The target was a DUF2442 domain-containing protein from Clostridium, possibly a single domain of it. Its binding site combined a stretch of β-sheet with neighbouring loops and helical segments, and the binder was a helical miniprotein of 94 residues.

Target sequence: MRKLKIVSVECAVVEENYMLLIYFTDGEVKRFDMKPYLKYGLFKELKSKEKFDKVYVDAMDEIVWQNGSGIGADTLYIKGEKDDTIKSIIRTNG

Starting binder sequence: MESREVLISLILALIRLVGEALRAAPPNSERYRELKETKREIVSFLREIKKGKLTPEEIRDRIEEFGEEIRELGLGDRIKAIDEAYRMAVAALQ

Here is the predicted structure of the unmutated complex.
């Protein structure tokens, strides 16, 4: 279990053109482009849209696909493109 | 802000609220399992939203159902900001 990280993946959802919307536990939203990875190893199978769409967050707070491929939260956070248009709107002060 | 972005922001807020409660719950408890399942359901709903097949009425009904589930899980105190976001999202779907 990886408990040394400050930020983990809250959820990951597919978007068009092999993009992923990644929501982090600190409230950040980033988009991650999978296209550069689709030529390598097990990621090649994810060119299938049906397989690509079945991404989930595992017990180690990484995104994974059913074929065993995955990407760690640190990589997603560092290399993802920040999105300021979709943010958490939960506020406790008023 | 586009109406779709407001809706996605609401759903992400619900996911994060449940996720925060999940991380505070005793590991391997019945409450942990209930929160985990609720989170999975909300993430699945987000995926349906992004596919674009749901009517505004179906979206509203599901959001209300998740609000009720979250309150039944004892998270009513944390849901006030979500109630405001819910009203904004419903108005944007007009």
């Amino acid at each position: 279990m990886r408990k040394l990280k400050i930020v983990s993946v809250e959820c990951a959802v597919v978007e068009e053109n092999y993009m992923l919307l990644i929501y982090f536990t600190d409230g950040e939203v980033k988009r991650f482009d999978m296209k550069p990875y689709l030529k390598y190893g097990l990621f090649k199978e994810l060119k299938s849209k049906e397989k690509f769409d079945k991404v989930y967050v595992d017990a180690m707070d990484e995104i994974v696909w059913q074929n065993g491929s995955g990407i760690g939260a640190d990589t997603l956070y560092i290399k993802g493109e920040k999105d300021d248009t979709i943010k958490s709107i939960i506020r406790t002060n008023g | 802000m586009e109406s779709r972005e407001v809706l996605i922001s609401l759903i992400l807020a619900l996911i994060r609220l449940v996720g925060e409660a999940l991380r505070a719950a005793p590991p391997n408890s019945e409450r942990y399992r209930e929160l985990k399942e609720t989170k999975r359901e909300i993430v699945s709903f987000l995926r349906e939203i992004k596919k674009g097949k749901l009517t505004p009425e179906e979206i509203r009904d599901r959001i209300e159902e998740f609000g009720e589930e979250i309150r039944e899980l004892g998270l009513g105190d944390r849901i006030k900001a979500i109630d405001e976001a819910y009203r904004m999202a419903v108005a944007a779907l007009q």

All structures and outcomes described here were computed, and none was measured in a laboratory.

At the outset, the binder's first helix lay against target C11 and Y23 in the sheet and helical I86, I89 and I90. Its second helix followed the target strand from E10 to E15. Each design was made from the best so far, called the baseline, and compared with it.

The first design, I8→P, ranked lower than the start. Binder I8 had rested against target I86, whereas proline held no lasting contact. New contacts from binder V6 to target I89 and binder A85 to target I90 did not compensate. Proline lacks a backbone NH, so it probably disturbed the first helix as well as removing a hydrophobic contact.

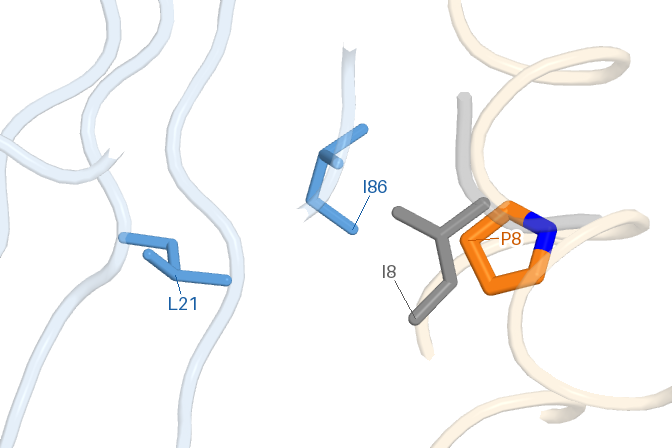
I8→P near target L21 and I86, with the old side chain in gray, the new one in orange and target residues in blue. Dashes in these pictures mark polar contacts in a single prediction; only those that persist from model to model count as bonds in the text.

Combining A13→N, V43→Y and K50→L gave a design that ranked far lower, with no reliable binding arrangement. Binder A13 had touched target I90, binder V43 had met target C11, and binder K50 had lain along target V13 while pairing with E15. Added polarity, added bulk or the missing charge could each have contributed.

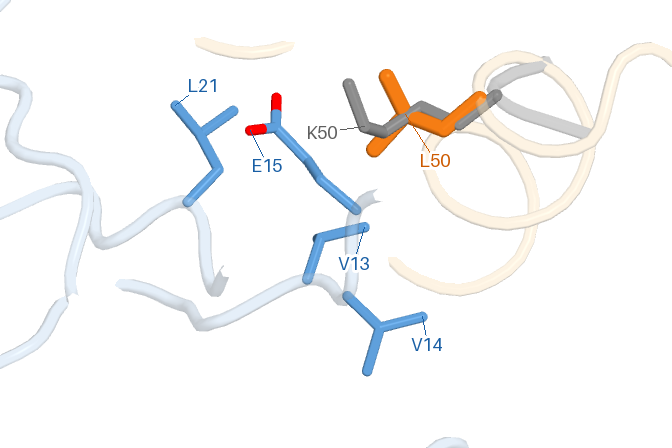
K50→L laid onto the earlier pose, with target V13, V14, E15 and L21.

With L46→I and A85→N, the design ranked lower. Binder I46 kept leucine's contact with target V13, and N85, in the fourth helix, grazed target R91 and T92 where alanine had made no stable contact. The binder shifted, however, separating its R16 from target Y23 and its R23 from target T25. Neither swap could be singled out as the cause.

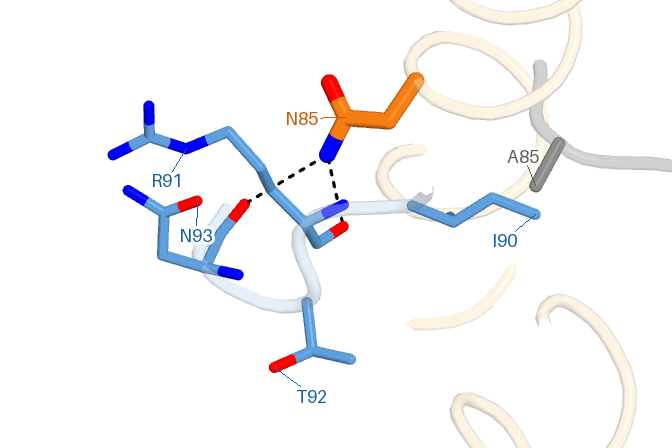
A85→N near target I90, R91, T92 and N93, with the old binder laid onto the new pose.

The pair G19→T and R47→M ranked far lower, and the binder could not be placed with confidence. Binder G19 had just brushed target E10, perhaps leaving little room for a branched side chain. Binder R47 had hydrogen-bonded to the backbone of target A12 and V55, something a methionine side chain cannot do as a donor.

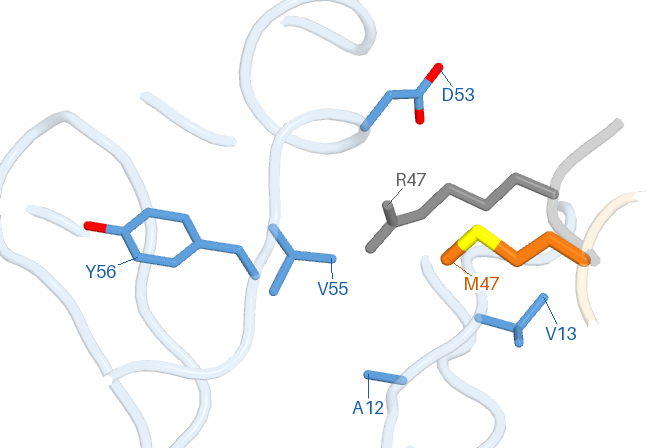
R47→M beside target A12, V13, D53 and V55.

E57→D left the ranking essentially unchanged and was not kept. Neither acid at this position in the binder's third helix engaged the target, and the swap preserved the charge.

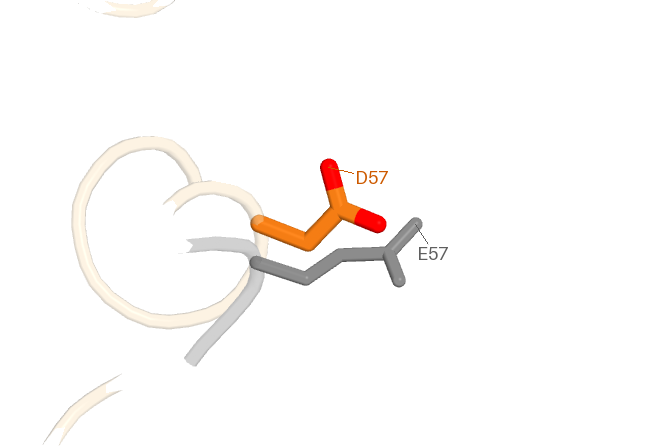
E57→D, with no target residue close enough to be drawn.

On its own, R23→M ranked far lower. Binder R23, in the first helix, had formed a salt bridge with target E10 and leaned on T25; with methionine, no dependable complex emerged. Methionine is long and flexible but uncharged, which suggested that the charge pairing mattered here.

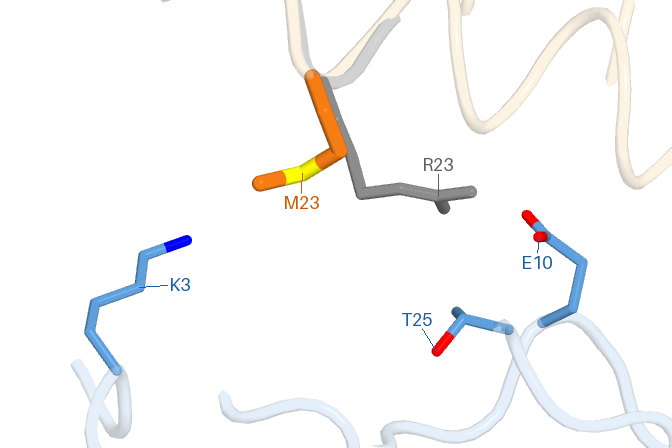
R23→M laid onto the earlier pose, with target K3, E10 and T25.

A design carrying E5→L, L12→K and R47→M ranked far lower too, leaving the binder's position uncertain. Binder E5 had only skimmed target T85 and I86, but binder L12 had sat against the ring of target Y23. A charge at that hydrophobic contact was a plausible problem, although the design also gave up the hydrogen-bonding side chain of binder R47.

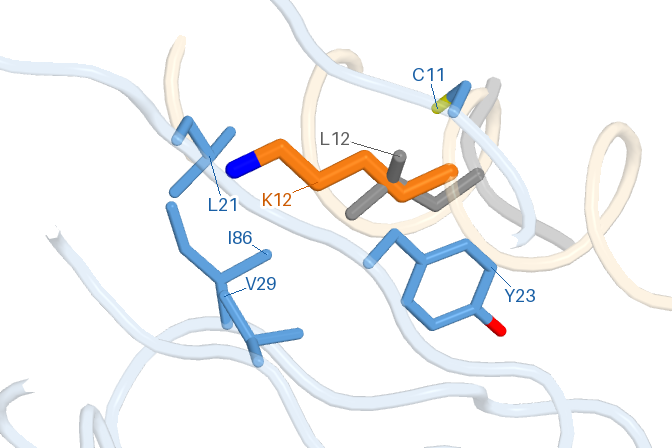
L12→K laid onto the earlier pose, with target C11, L21, Y23, V29 and I86.

Together, E5→V, I15→M and L17→F ranked far lower and yielded no convincing placement. Of these first-helix residues, only I15 had made a firm contact, with target C11; E5 was marginal and L17 had no regular partner. All the replacements were hydrophobic, and the contacts did not explain so large a drop.

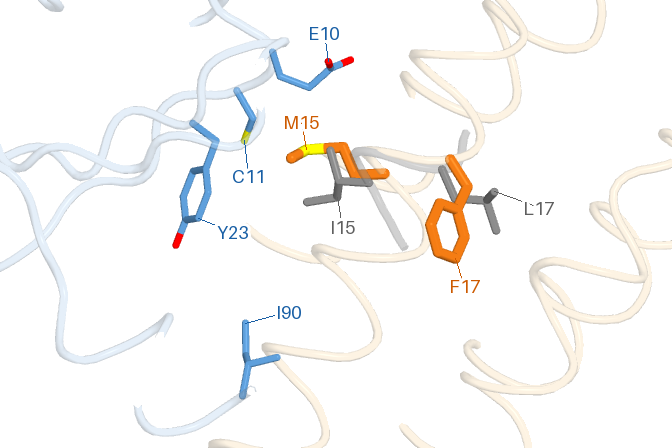
I15→M and L17→F, with target E10, C11, Y23 and I90.

The single swap R47→Q ranked higher and became the baseline. Arginine had hydrogen-bonded to the backbone of target A12 and V55. Glutamine instead bonded to the backbone of target V14 and nestled against both V13 and V14, while binder K51 gained a salt bridge with target D53. The shorter amide apparently suited this strand, since it can satisfy exposed backbone groups while lying close to the valines.

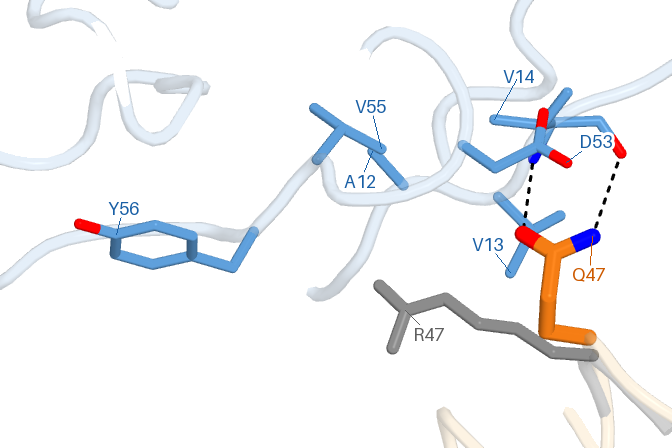
R47→Q among target A12, V13, V14, D53 and V55.

Introducing G19→Y and D77→Y produced a design that ranked far lower, without a trustworthy complex. Binder D77, in the fourth helix, had not engaged the target, whereas binder G19 had lain just within reach of target E10. As with threonine earlier, crowding at position 19 was a reasonable guess, but neither replacement was tested alone.

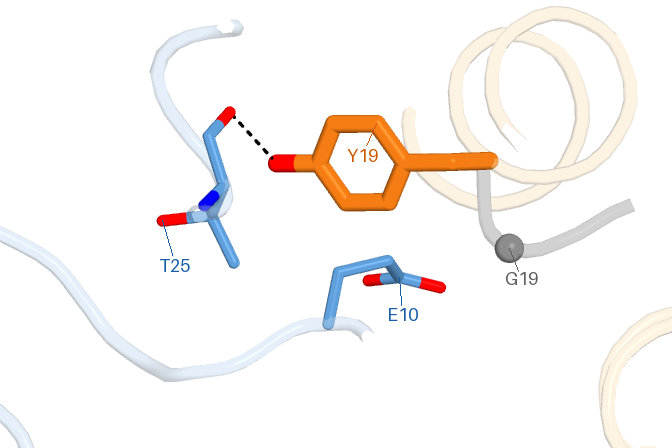
G19→Y near target E10 and T25.

Next came E5→T, K50→V and F66→I, which ranked higher and were all carried forward. Binder T5 lightly touched target T85, I86 and I89, where glutamate had reached only T85. Binder V50 still met target E15, giving up lysine's salt bridge and its contact with target V13, but also removing a positive charge from near target R31. Binder position 66 stayed clear of the target. Relief of repulsion may have helped, though no swap was isolated and leucine at 50 had been part of a much poorer design.

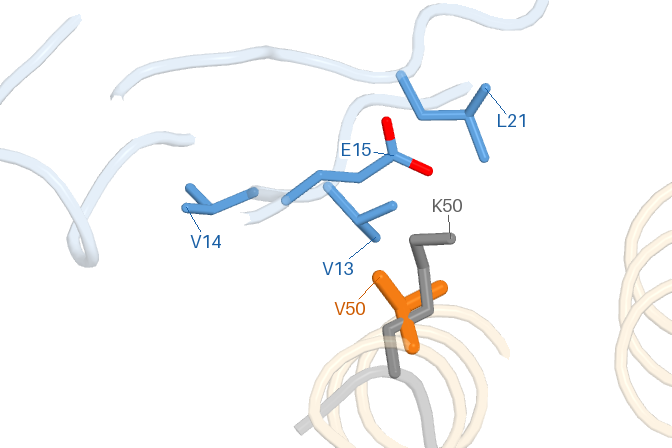
K50→V beside target V13, V14, E15 and L21.

The design with L12→A and R23→H ranked far lower than this new baseline, and its binding mode was unresolved. Binder L12 had spanned target Y23 and I90, a gap alanine was probably too small to fill. Histidine, shorter than arginine and mostly neutral, was unlikely to preserve the salt bridge from binder R23 to target E10.

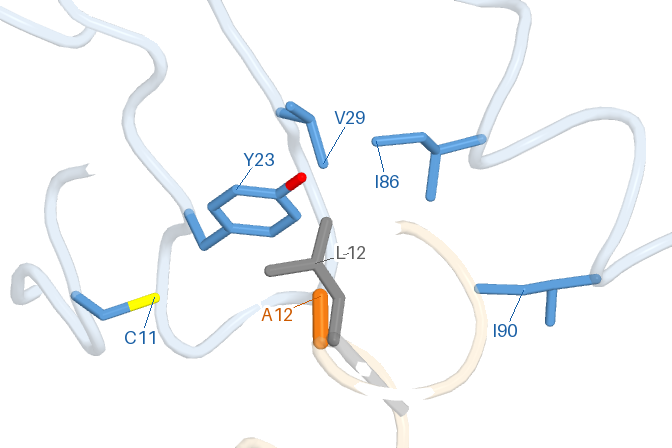
L12→A with target C11, Y23, V29, I86 and I90.

K51→R ranked about level with the baseline, which stayed as it was. Both side chains, on the binder's second helix, formed a salt bridge with target D53, so either positive residue seemed to serve.

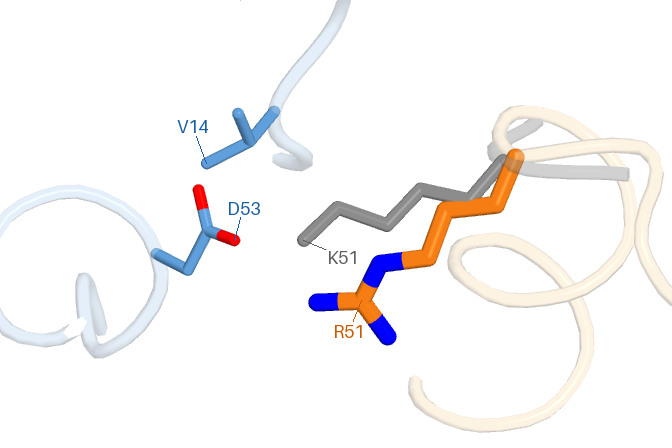
K51→R near target V14 and D53.

When S9→G, L12→N and R23→Q were combined, the design ranked far lower and had no well-defined position on the target. Binder S9 had hydrogen-bonded to the backbone of target I86 and touched I89. Glycine removed that side chain, asparagine brought polarity to the contact with target Y23 and I90, and glutamine offered target E10 no charge. Their separate costs could not be told apart.

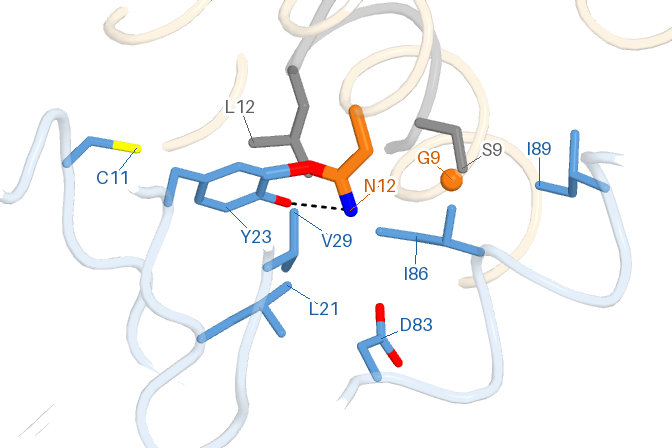
L12→N and S9→G, with target C11, L21, Y23, I86 and I89.

I15→R alone ranked far lower, with no credible complex. Binder I15 had covered target C11, a small, largely nonpolar residue in the sheet. Arginine was longer and charged; taken with the earlier methionine design, this suggested a need for compact shape as well as hydrophobicity.

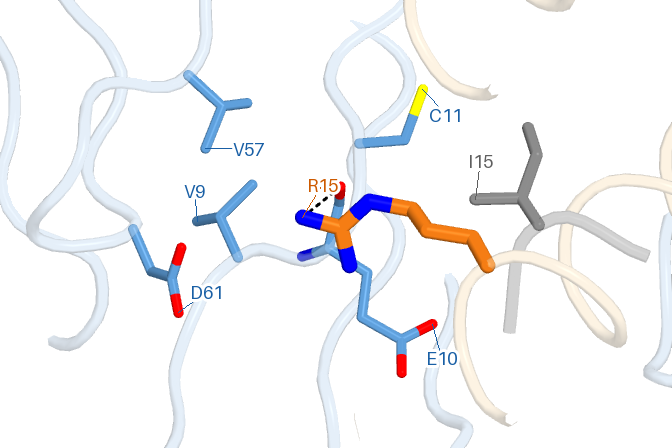
I15→R near target V9, E10, C11, V57 and D61.

The swaps A13→G, R16→G and K39→R made little difference to the ranking and were not retained. Binder G13 lost alanine's faint contacts with target Y23 and I90. Binder R16 had rested on target Y23 and bonded to the backbone of T25, whereas glycine merely grazed target E10 and Y23. Binder R39 kept the salt bridge to target E10, though not lysine's backbone bond or close fit, and binder S9 lost its bond to target I86. These lost contacts were apparently dispensable, at least in this combination.

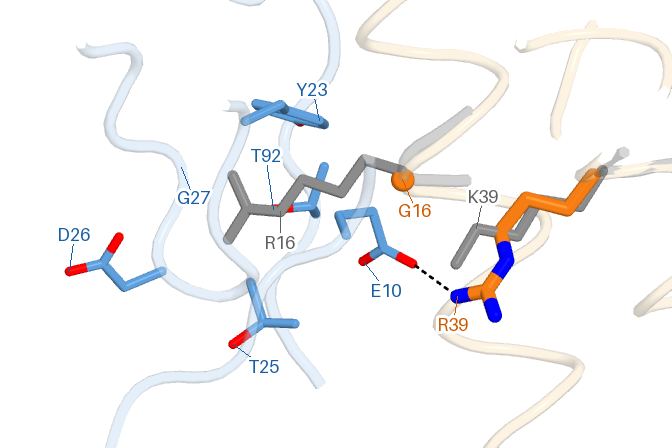
R16→G and K39→R, with target E10, Y23, T25, D26 and G27.

Tested by itself, L12→R ranked far lower. Leucine's contacts with target Y23 and I90 gave way to a complex too uncertain to interpret. Along with the lysine, alanine and asparagine designs, this implied that binder position 12 needed a sizeable nonpolar side chain between the target's sheet and helix.

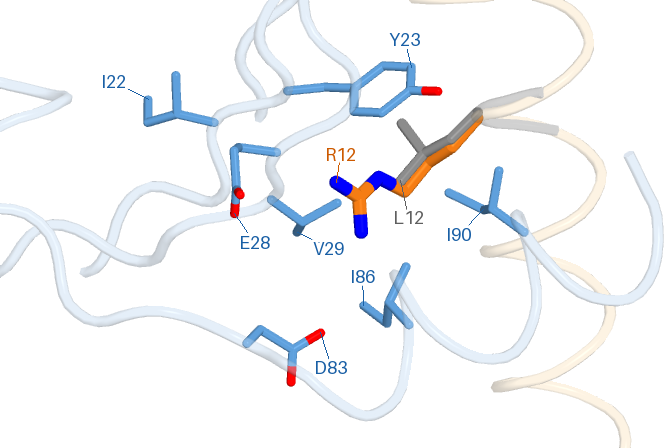
L12→R laid onto the earlier pose, with target Y23, V29, D83, I86 and I90.

A design pairing S9→A with A13→L ranked higher, and both swaps were kept. Binder A9 stayed against target I89 without serine's hydrogen bond to the backbone of I86. Binder L13 settled onto target I90 and G94, where alanine had only brushed Y23 and I90. Fuller hydrophobic coverage of the target helix was a likely reason, and both new residues favor helices, but their contributions were not separated.

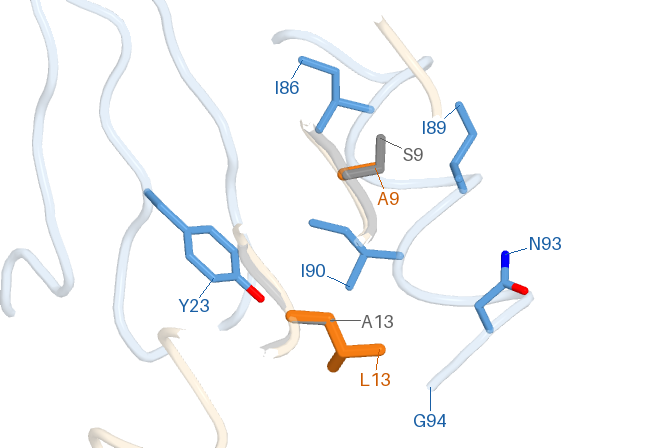
S9→A and A13→L with target Y23, I86, I89, I90, N93 and G94.

That design was the best overall. It carried E5→T, S9→A, A13→L, R47→Q, K50→V and F66→I, ranked far higher than the start and had a confidently predicted interface.

Final binder sequence: MESRTVLIALILLLIRLVGEALRAAPPNSERYRELKETKREIVSFLQEIVKGKLTPEEIRDRIEEIGEEIRELGLGDRIKAIDEAYRMAVAALQ

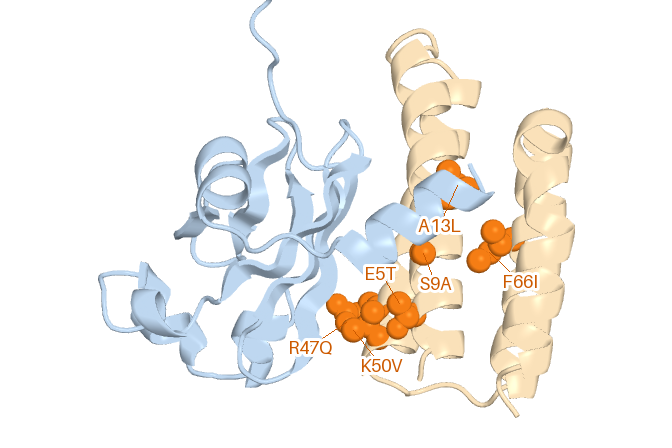
The whole final complex, with the target in pale blue, the binder in pale orange and side chains that differ from the start as orange spheres.

For this target, the predictions favored a nonpolar face on the binder's first helix: leucine at 12 against target Y23 and I90, isoleucine at 15 over target C11 and, as a pair, alanine at 9 and leucine at 13 along target I89, I90 and G94. Binder V6 on target I89, and binder L10 and I82 on target N93, extended that surface. Target E10 was best served by arginine at binder position 23, with lysine or arginine at 39.

On the binder's second helix, the predictions favored V43 and L46 against target C11 and V13, glutamine at 47 for the backbone of target V14, and a positive residue at 51 for target D53. Valine at 50 was accommodated beside target E15. The changes to avoid were proline at binder position 8, charge at 12 or 15, and loss of the arginine at 23. With less certainty, because they appeared only in combinations, the predictions also argued against small or polar residues at 12 and larger side chains at 19.